# Editing a helical minibinder against UPF0349 protein DVB69_17255

How do you cover exposed hydrophobic side chains when acidic groups and backbone polar atoms lie right beside them? That is the problem at this site on DVB69_17255, a UPF0349 protein from Bacilli. Burying nonpolar surface generally helps binding, but polar groups that lose their water need new partners.

The structures and outcomes here all come from model predictions, so experiments might show different binding effects.

Target sequence: MNPIVEFCISNLANGSQETLETLEKDPNLDVLEYGCLSYCTKCAESLYALVNGEVVEADTPGELTEKIYEFIEENPLF

Starting binder, 93 residues: DFEEIKEEGEELIEIMTERIEALKERIKELKAIVKELGPGNPELVRELEELIEALRAELQEMITNVKKLRKALDNGDEKAARISIEALQAILA

The predicted pose of the binder on its target:
């Protein structure tokens, strides 16, 4: 089963769009975006995504991408 | 014995994996419809977004319980595994 990476549309506008576009190219990931993920405070403070329902955050899109892959390797769903 | 629970748990994970994939696909389909409708159909867009939100909540519940079951099986935690199996079976019912 592919990991699910979920983005908030407001956070994409703040800078996580680059991470979303990078991850969409990976056939091993399911990338979805939603209007609100109920993490509005984090949306104002950092870039973030939910990986299998858990928050991963970073200060830059490049760092966010690295942390997402690192999280997936350390926390396999299977 | 724990071996029997492990076999049951692994079969249930396979079933839930198929359901999770089907639900991901349904969410993607609904989101595509919303994009096609755009601002011309605000009531229908609203109804579809409510459905998407409900399906996402169901998807999260399934993923959470599969993660708990996988962790319990890996750790050999029979009690946690039985709890997770019951929760997932309730979702299937």
């Amino acid at each position: 089963m592919n990991p699910i990476v979920e983005f908030c549309i407001s956070n994409l506008a703040n800078g996580s769009q680059e991470t979303l576009e990078t991850l969409e190219k990976d056939p091993n990931l399911d990338v979805l975006e939603y209007g609100c993920l109920s993490y509005c405070t984090k949306c104002a403070e950092s870039l973030y995504a939910l990986v299998n329902g858990e928050v991963v955050e970073a200060d830059t899109p490049g760092e966010l991408t690295e942390k997402i892959y690192e999280f997936i390797e350390e926390n396999p769903l299977f | 014995d724990f071996e029997e629970i492990k076999e049951e748990g692994e079969e249930l994970i396979e079933i839930m994996t198929e359901r999770i994939e089907a639900l991901k696909e349904r969410i993607k389909e609904l989101k595509a419809i919303v994009k096609e409708l755009g601002p011309g159909n605000p009531e229908l867009v609203r109804e579809l977004e409510e459905l998407i939100e409900a399906l996402r909540a169901e998807l999260q519940e399934m993923i959470t319980n599969v993660k708990k079951l996988r962790k319990a099986l890996d750790n050999g935690d029979e009690k946690a595994a039985r709890i997770s199996i019951e929760a997932l079976q309730a979702i299937l019912a």

The target's strands present nonpolar I4, L32 and Y34 among acidic E6, D30, E33 and E54, while its loops supply M1, L37, N52, G53, L77 and F78. The binder meets them with its first two helices. Each candidate is compared with the template, meaning the best design so far. Edited positions always belong to the binder.

## T17E

Putting glutamate at position 17 of helix 1 leaves predicted affinity about level. Threonine touches target M1 and F78, whereas glutamate touches only F78 and finds no partner for its charge. The starting design remains the template.

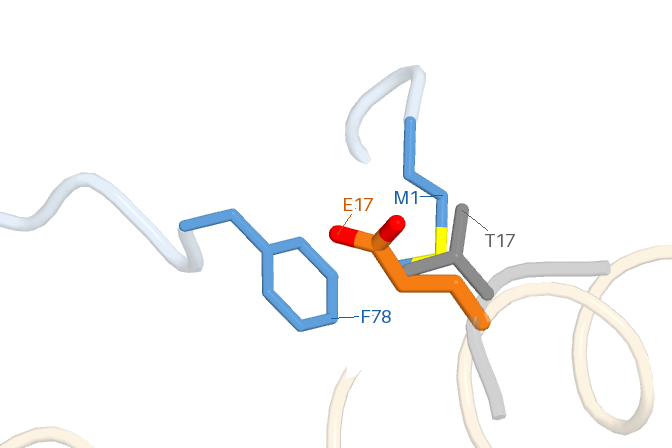
T17E beside target M1 and F78, with the old side chain gray, the new one orange and target residues blue, as in all close-ups. In every panel, a dashed line is a polar contact in that particular model; the text follows the consensus of the predictions, so the two can differ.

## K31L

K31L, also in helix 1, ranks about the same as the template. The lysine's hydrogen bond to the backbone of target E33 gives way to leucine contact with target Y34, which binder I27 now touches too. Binder K67 also loses its bond to the target N52 backbone. The nonpolar gains and polar losses may cancel, and K31 stays.

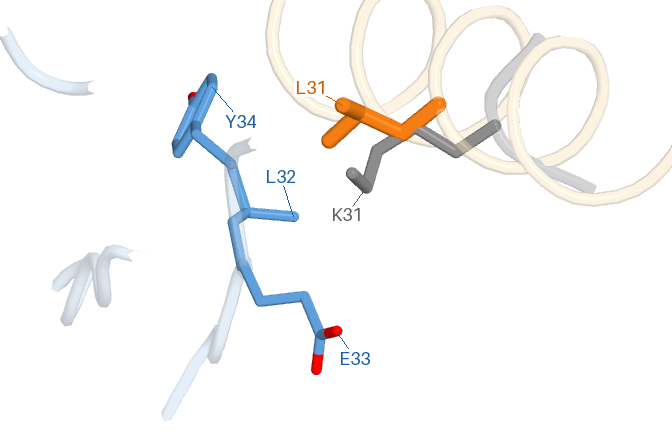
K31L with target L32, E33 and Y34.

## R56N+I63S+R70L

This trio of helix 2 edits is predicted to bind far worse. In the template, R56 forms a salt bridge with target E6 and lies against Y34 and L37, while I63 meets target N52 and R70 meets target F78. The candidate cannot be placed reliably, so its contacts are unknown. Shortening three interface side chains plausibly removes too much support, but no single edit can be blamed. All are dropped.

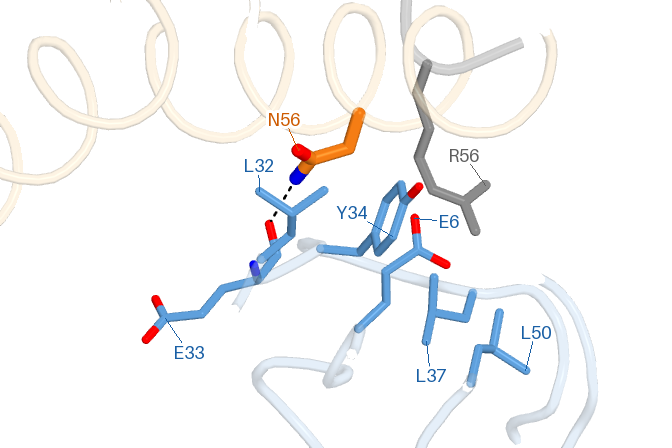
R56N with target E6, Y34, L37 and nearby residues.

## K24L

With K24L in helix 1, the modelled interaction gets stronger. Lysine makes a salt bridge with target D30 and a hydrogen bond to the target N2 backbone. Leucine gives up both, keeps contact with target I4 and D30, and adds L32. Binder I20 also reaches target F78, and binder E21 no longer sits close to the like charge of D30.

A nonpolar side chain probably suits the spot between I4 and L32 better than a charge does, especially as binder K28 can still pair with D30. This candidate becomes the template.

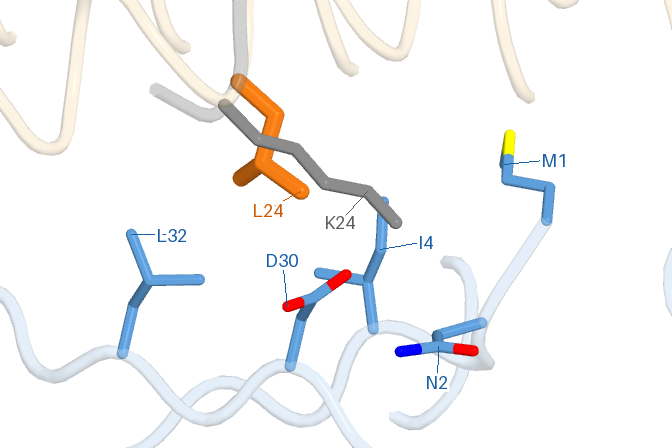
K24L with target N2, I4, D30 and L32.

## I63M

Predicted affinity rises when helix 2 takes I63M. In this template, isoleucine only grazes target I4, N52 and F78. Methionine settles against N52, G53 and F78, likely because a longer, unbranched chain can follow the loop surface. Binder Q60 also gains a hydrogen bond to the target G53 backbone, and binder I27 meets target Y34. The edit is carried forward.

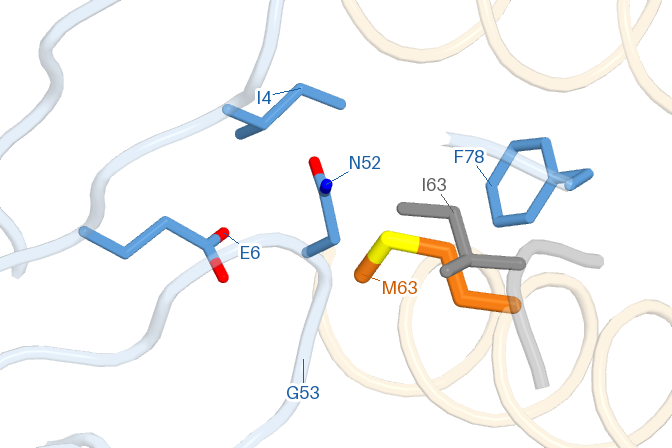
I63M with target N52, G53 and F78.

## L24A+R56V+R70E

The combination L24A+R56V+R70E ranks far worse. No dependable binding geometry emerges, so only the old contacts offer clues. Alanine should cover less of target I4 and L32, valine cannot form a salt bridge with target E6, and glutamate reverses the charge beside target F78. Their separate costs are unknown, and the template stands.

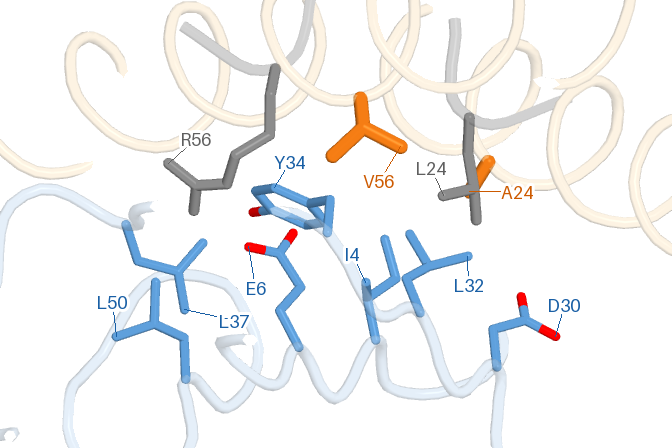
R56V and L24A with target I4, E6, L32 and Y34.

## T17E with L24 and M63 in place

On this template, T17E is computed to be favorable. Threonine here touches only target M1, while glutamate touches both M1 and F78 and hydrogen-bonds to the M1 backbone. Binder I13 gains target F78 as binder M63 and K67 lose it, and binder M63 and V66 pick up target L77.

The same edit made little difference earlier. The intervening edits may have seated the binder so that glutamate can reach the target's N-terminus, which is a reason to retest neutral edits after an interface changes. E17 joins the template.

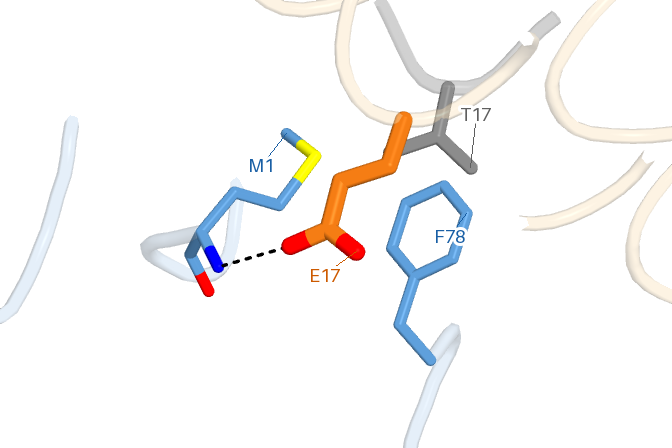
T17E with target M1 and F78.

## Q60H

Q60H in helix 2 is predicted to bind worse. Glutamine rests against target G53 and hydrogen-bonds to its backbone. Histidine bonds to target E6 instead, and binder I27 loses target Y34. The new hydrogen bond apparently does not make up for leaving the loop, so Q60 stays.

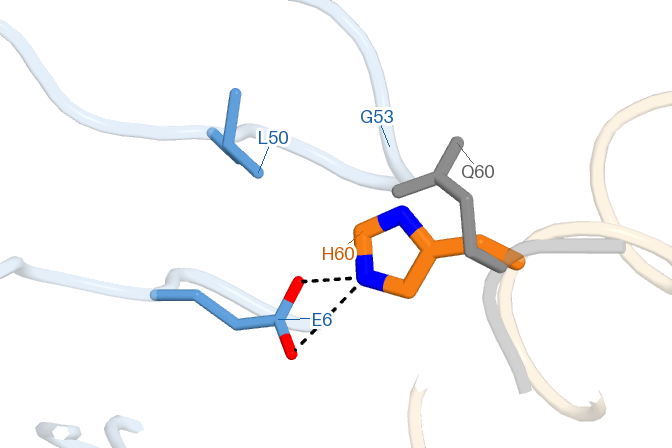
Q60H with target E6, L50 and G53.

## Q60I

Predicted affinity falls with Q60I. Isoleucine cannot hydrogen-bond through its side chain and only brushes target E6 and G53. Binder R56 moves closer against E6 and binder R70 bonds to the target P76 backbone, evidently without compensating. Both replacements lose the G53 bond, suggesting that glutamine's flexible amide is what fits here. The template is unchanged.

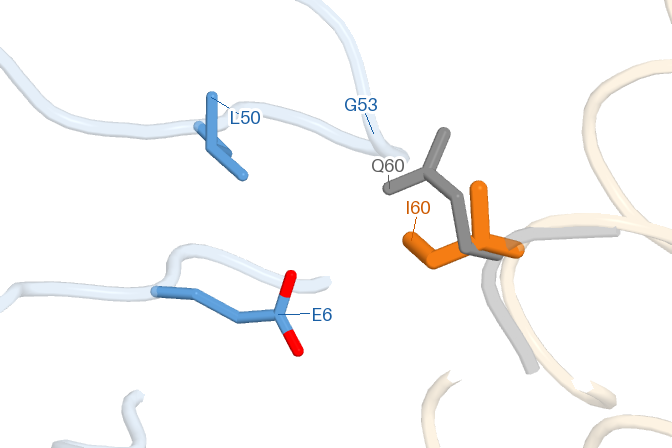
Q60I with target E6, L50 and G53.

## I13M+E25N+K35R

Together, these three helix 1 edits rank better. Methionine at 13 touches target F78, as isoleucine did, and binder M16 now joins it there. Positions 25 and 35 make no lasting contact with the target before or after. Fuller coverage of the aromatic ring is a plausible explanation, though E25N also removes a negative charge from a binder approaching an acidic surface. No edit is isolated, and all three are carried forward.

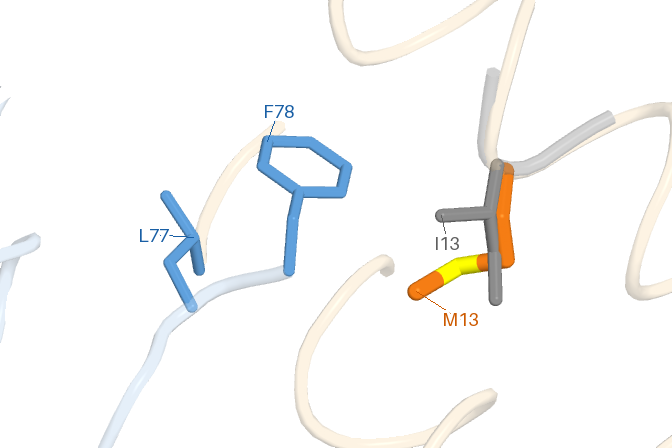
I13M with target L77 and F78.

## E86N

E86N makes no appreciable difference to the modelled interaction. The position lies in helix 3, and neither side chain engages the target, so the result is unsurprising. E86 is retained.

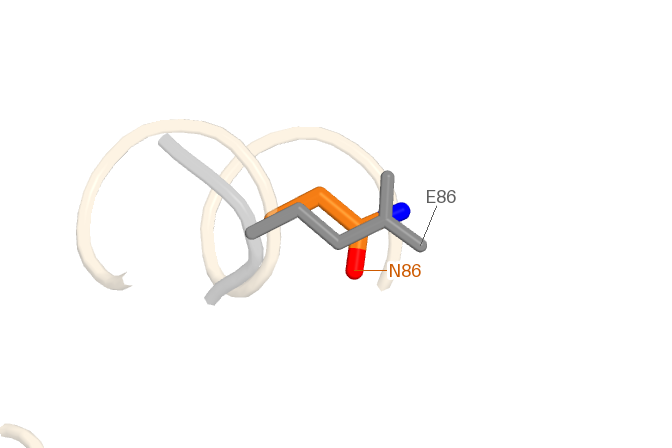
E86N, with no target residue near enough to be drawn.

## R56K

The modelled interaction gets weaker with R56K. Lysine preserves the salt bridge with target E6 and the contact with Y34, but no longer reaches L37. Charge alone therefore seems insufficient: arginine's longer side chain and flat guanidinium group probably also cover the neighboring nonpolar surface. R56 stays.

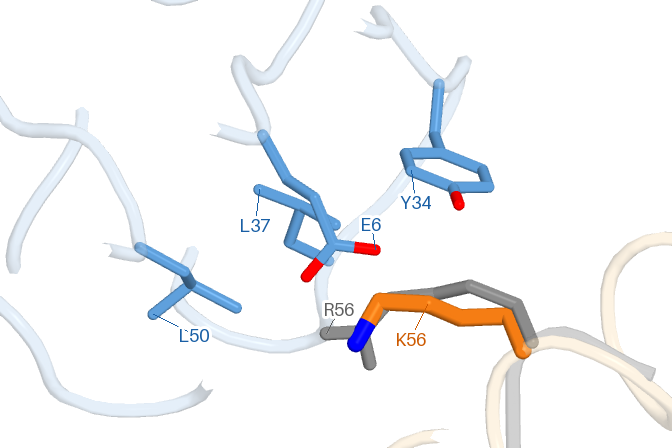
R56K with target E6, Y34 and L37.

## A72G

A72G in helix 2 ranks roughly level with the template. Neither residue has a persistent target contact. Glycine generally destabilizes helices, but no cost is evident here, and the template keeps alanine.

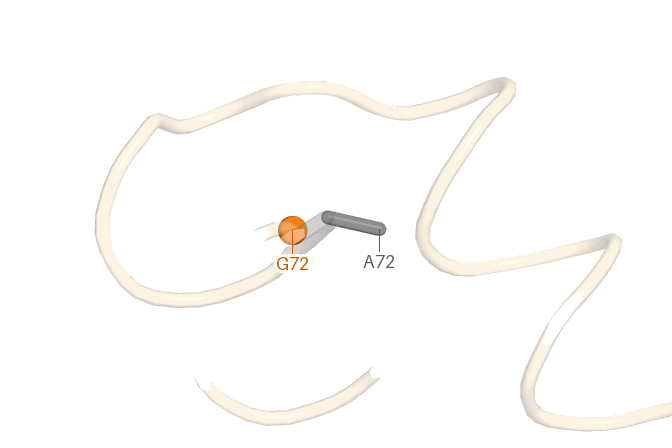
A72G, with no target residue close enough to appear.

## L59W

Tryptophan at position 59 of helix 2 is computed to be unfavorable. Leucine only skims target I4, E6 and Y34, and tryptophan makes fuller contact with I4 and E6. Binder K28 and K31 also gain target L32 and Y34, respectively. However, binder M16 and I20 lose target F78, and binder Q60 loses its bond to target G53. The bulky ring may lever the binder away from those loops, so L59 is kept.

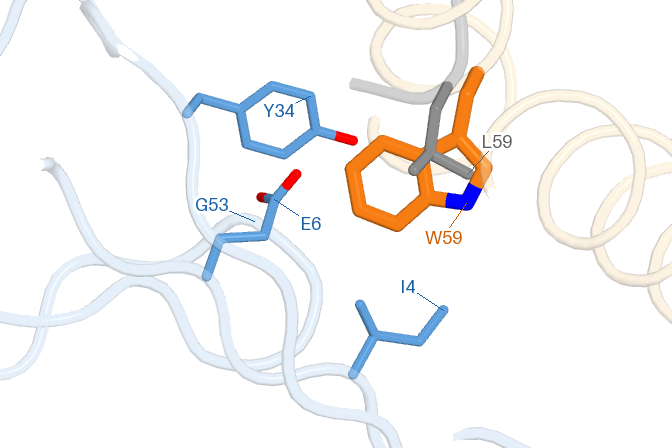
L59W with target I4, E6, Y34 and G53.

## E17T+M63A+T64I

Predicted affinity falls sharply for this set. Threonine at 17 still touches target M1 and F78 but lacks the backbone bond to M1. Alanine at 63 keeps target N52 and loses G53 and L77, although isoleucine at 64 now reaches G53. Binder M16 and I20 also come away from target F78.

A few gains, including a hydrogen bond from binder K67 to target N75, apparently cannot offset the thinner loop coverage. The blame cannot be divided among the edits, and none is kept.

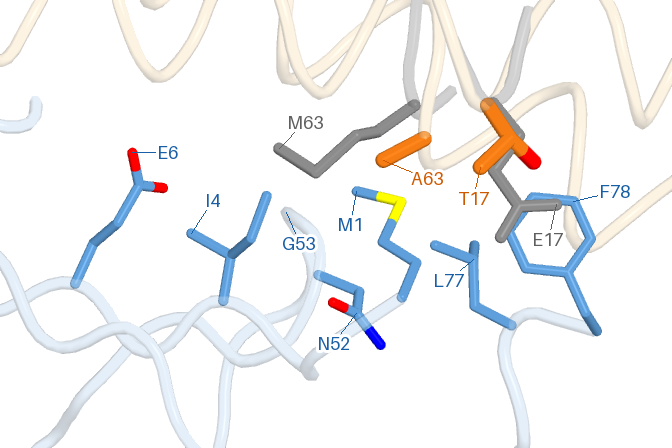
M63A and E17T with target M1, N52, G53, L77 and F78.

## K31L+Q60I+K67R

This candidate is predicted to bind much worse. Leucine at 31 trades the target E33 backbone bond for contact with L32 and Y34, and isoleucine at 60 disengages from the target. Arginine at 67 preserves the target N52 backbone bond and E54 salt bridge but loses L77. Binder M16 loses target F78, and binder M63 loses target G53.

Q60I was unfavorable alone and probably contributes, while K31L was neutral on the starting design. K67R has no separate test. The template stands.

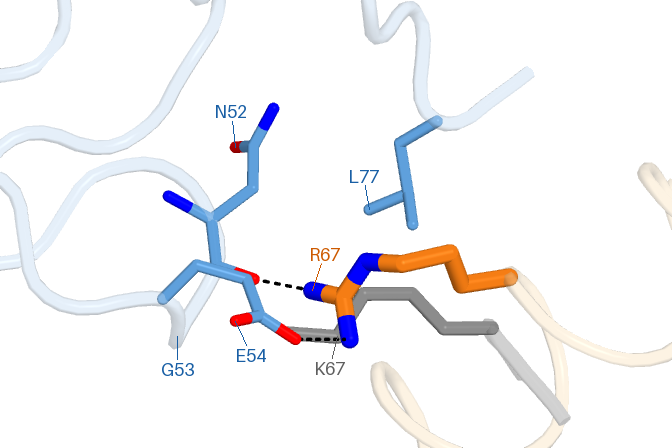
K67R with target N52, G53, E54 and L77.

## What this target wants from a binder

The best design carries I13M+T17E+K24L+E25N+K35R+I63M. It ranks far better than the start, and its interface is predicted with confidence.

Final sequence: DFEEIKEEGEELMEIMEERIEALLNRIKELKAIVRELGPGNPELVRELEELIEALRAELQEMMTNVKKLRKALDNGDEKAARISIEALQAILA

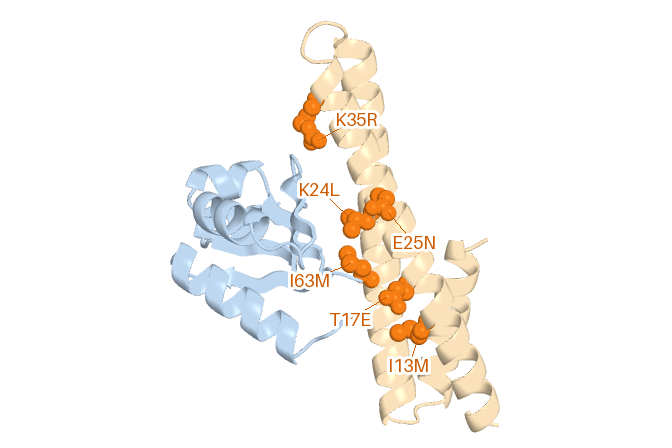
The final complex, with the target pale blue, the binder pale orange and side chains that differ from the start as orange spheres.

The predictions favor fitted nonpolar side chains: leucine at binder position 24 against target I4 and L32, and methionine at 63 along target N52, G53 and L77. Binder M13, M16, I20 and V66 surround target F78, and binder I52 meets target Y34, though their individual contributions are not isolated.

Among polar residues, the predictions favor R56 for spanning target E6, Y34 and L37, Q60 for the target G53 backbone, and E17 for the target M1 backbone once L24 and M63 are present. Binder K28 and K67 supply salt bridges to target D30 and E54. Binder K31 bonds to the target E33 backbone but appears less critical.

The predictions argue against tryptophan at 59, histidine or isoleucine at 60, lysine at 56, and shrinking several interface side chains at once. A new local contact seems a poor trade when it pulls the binder away from target G53 or F78.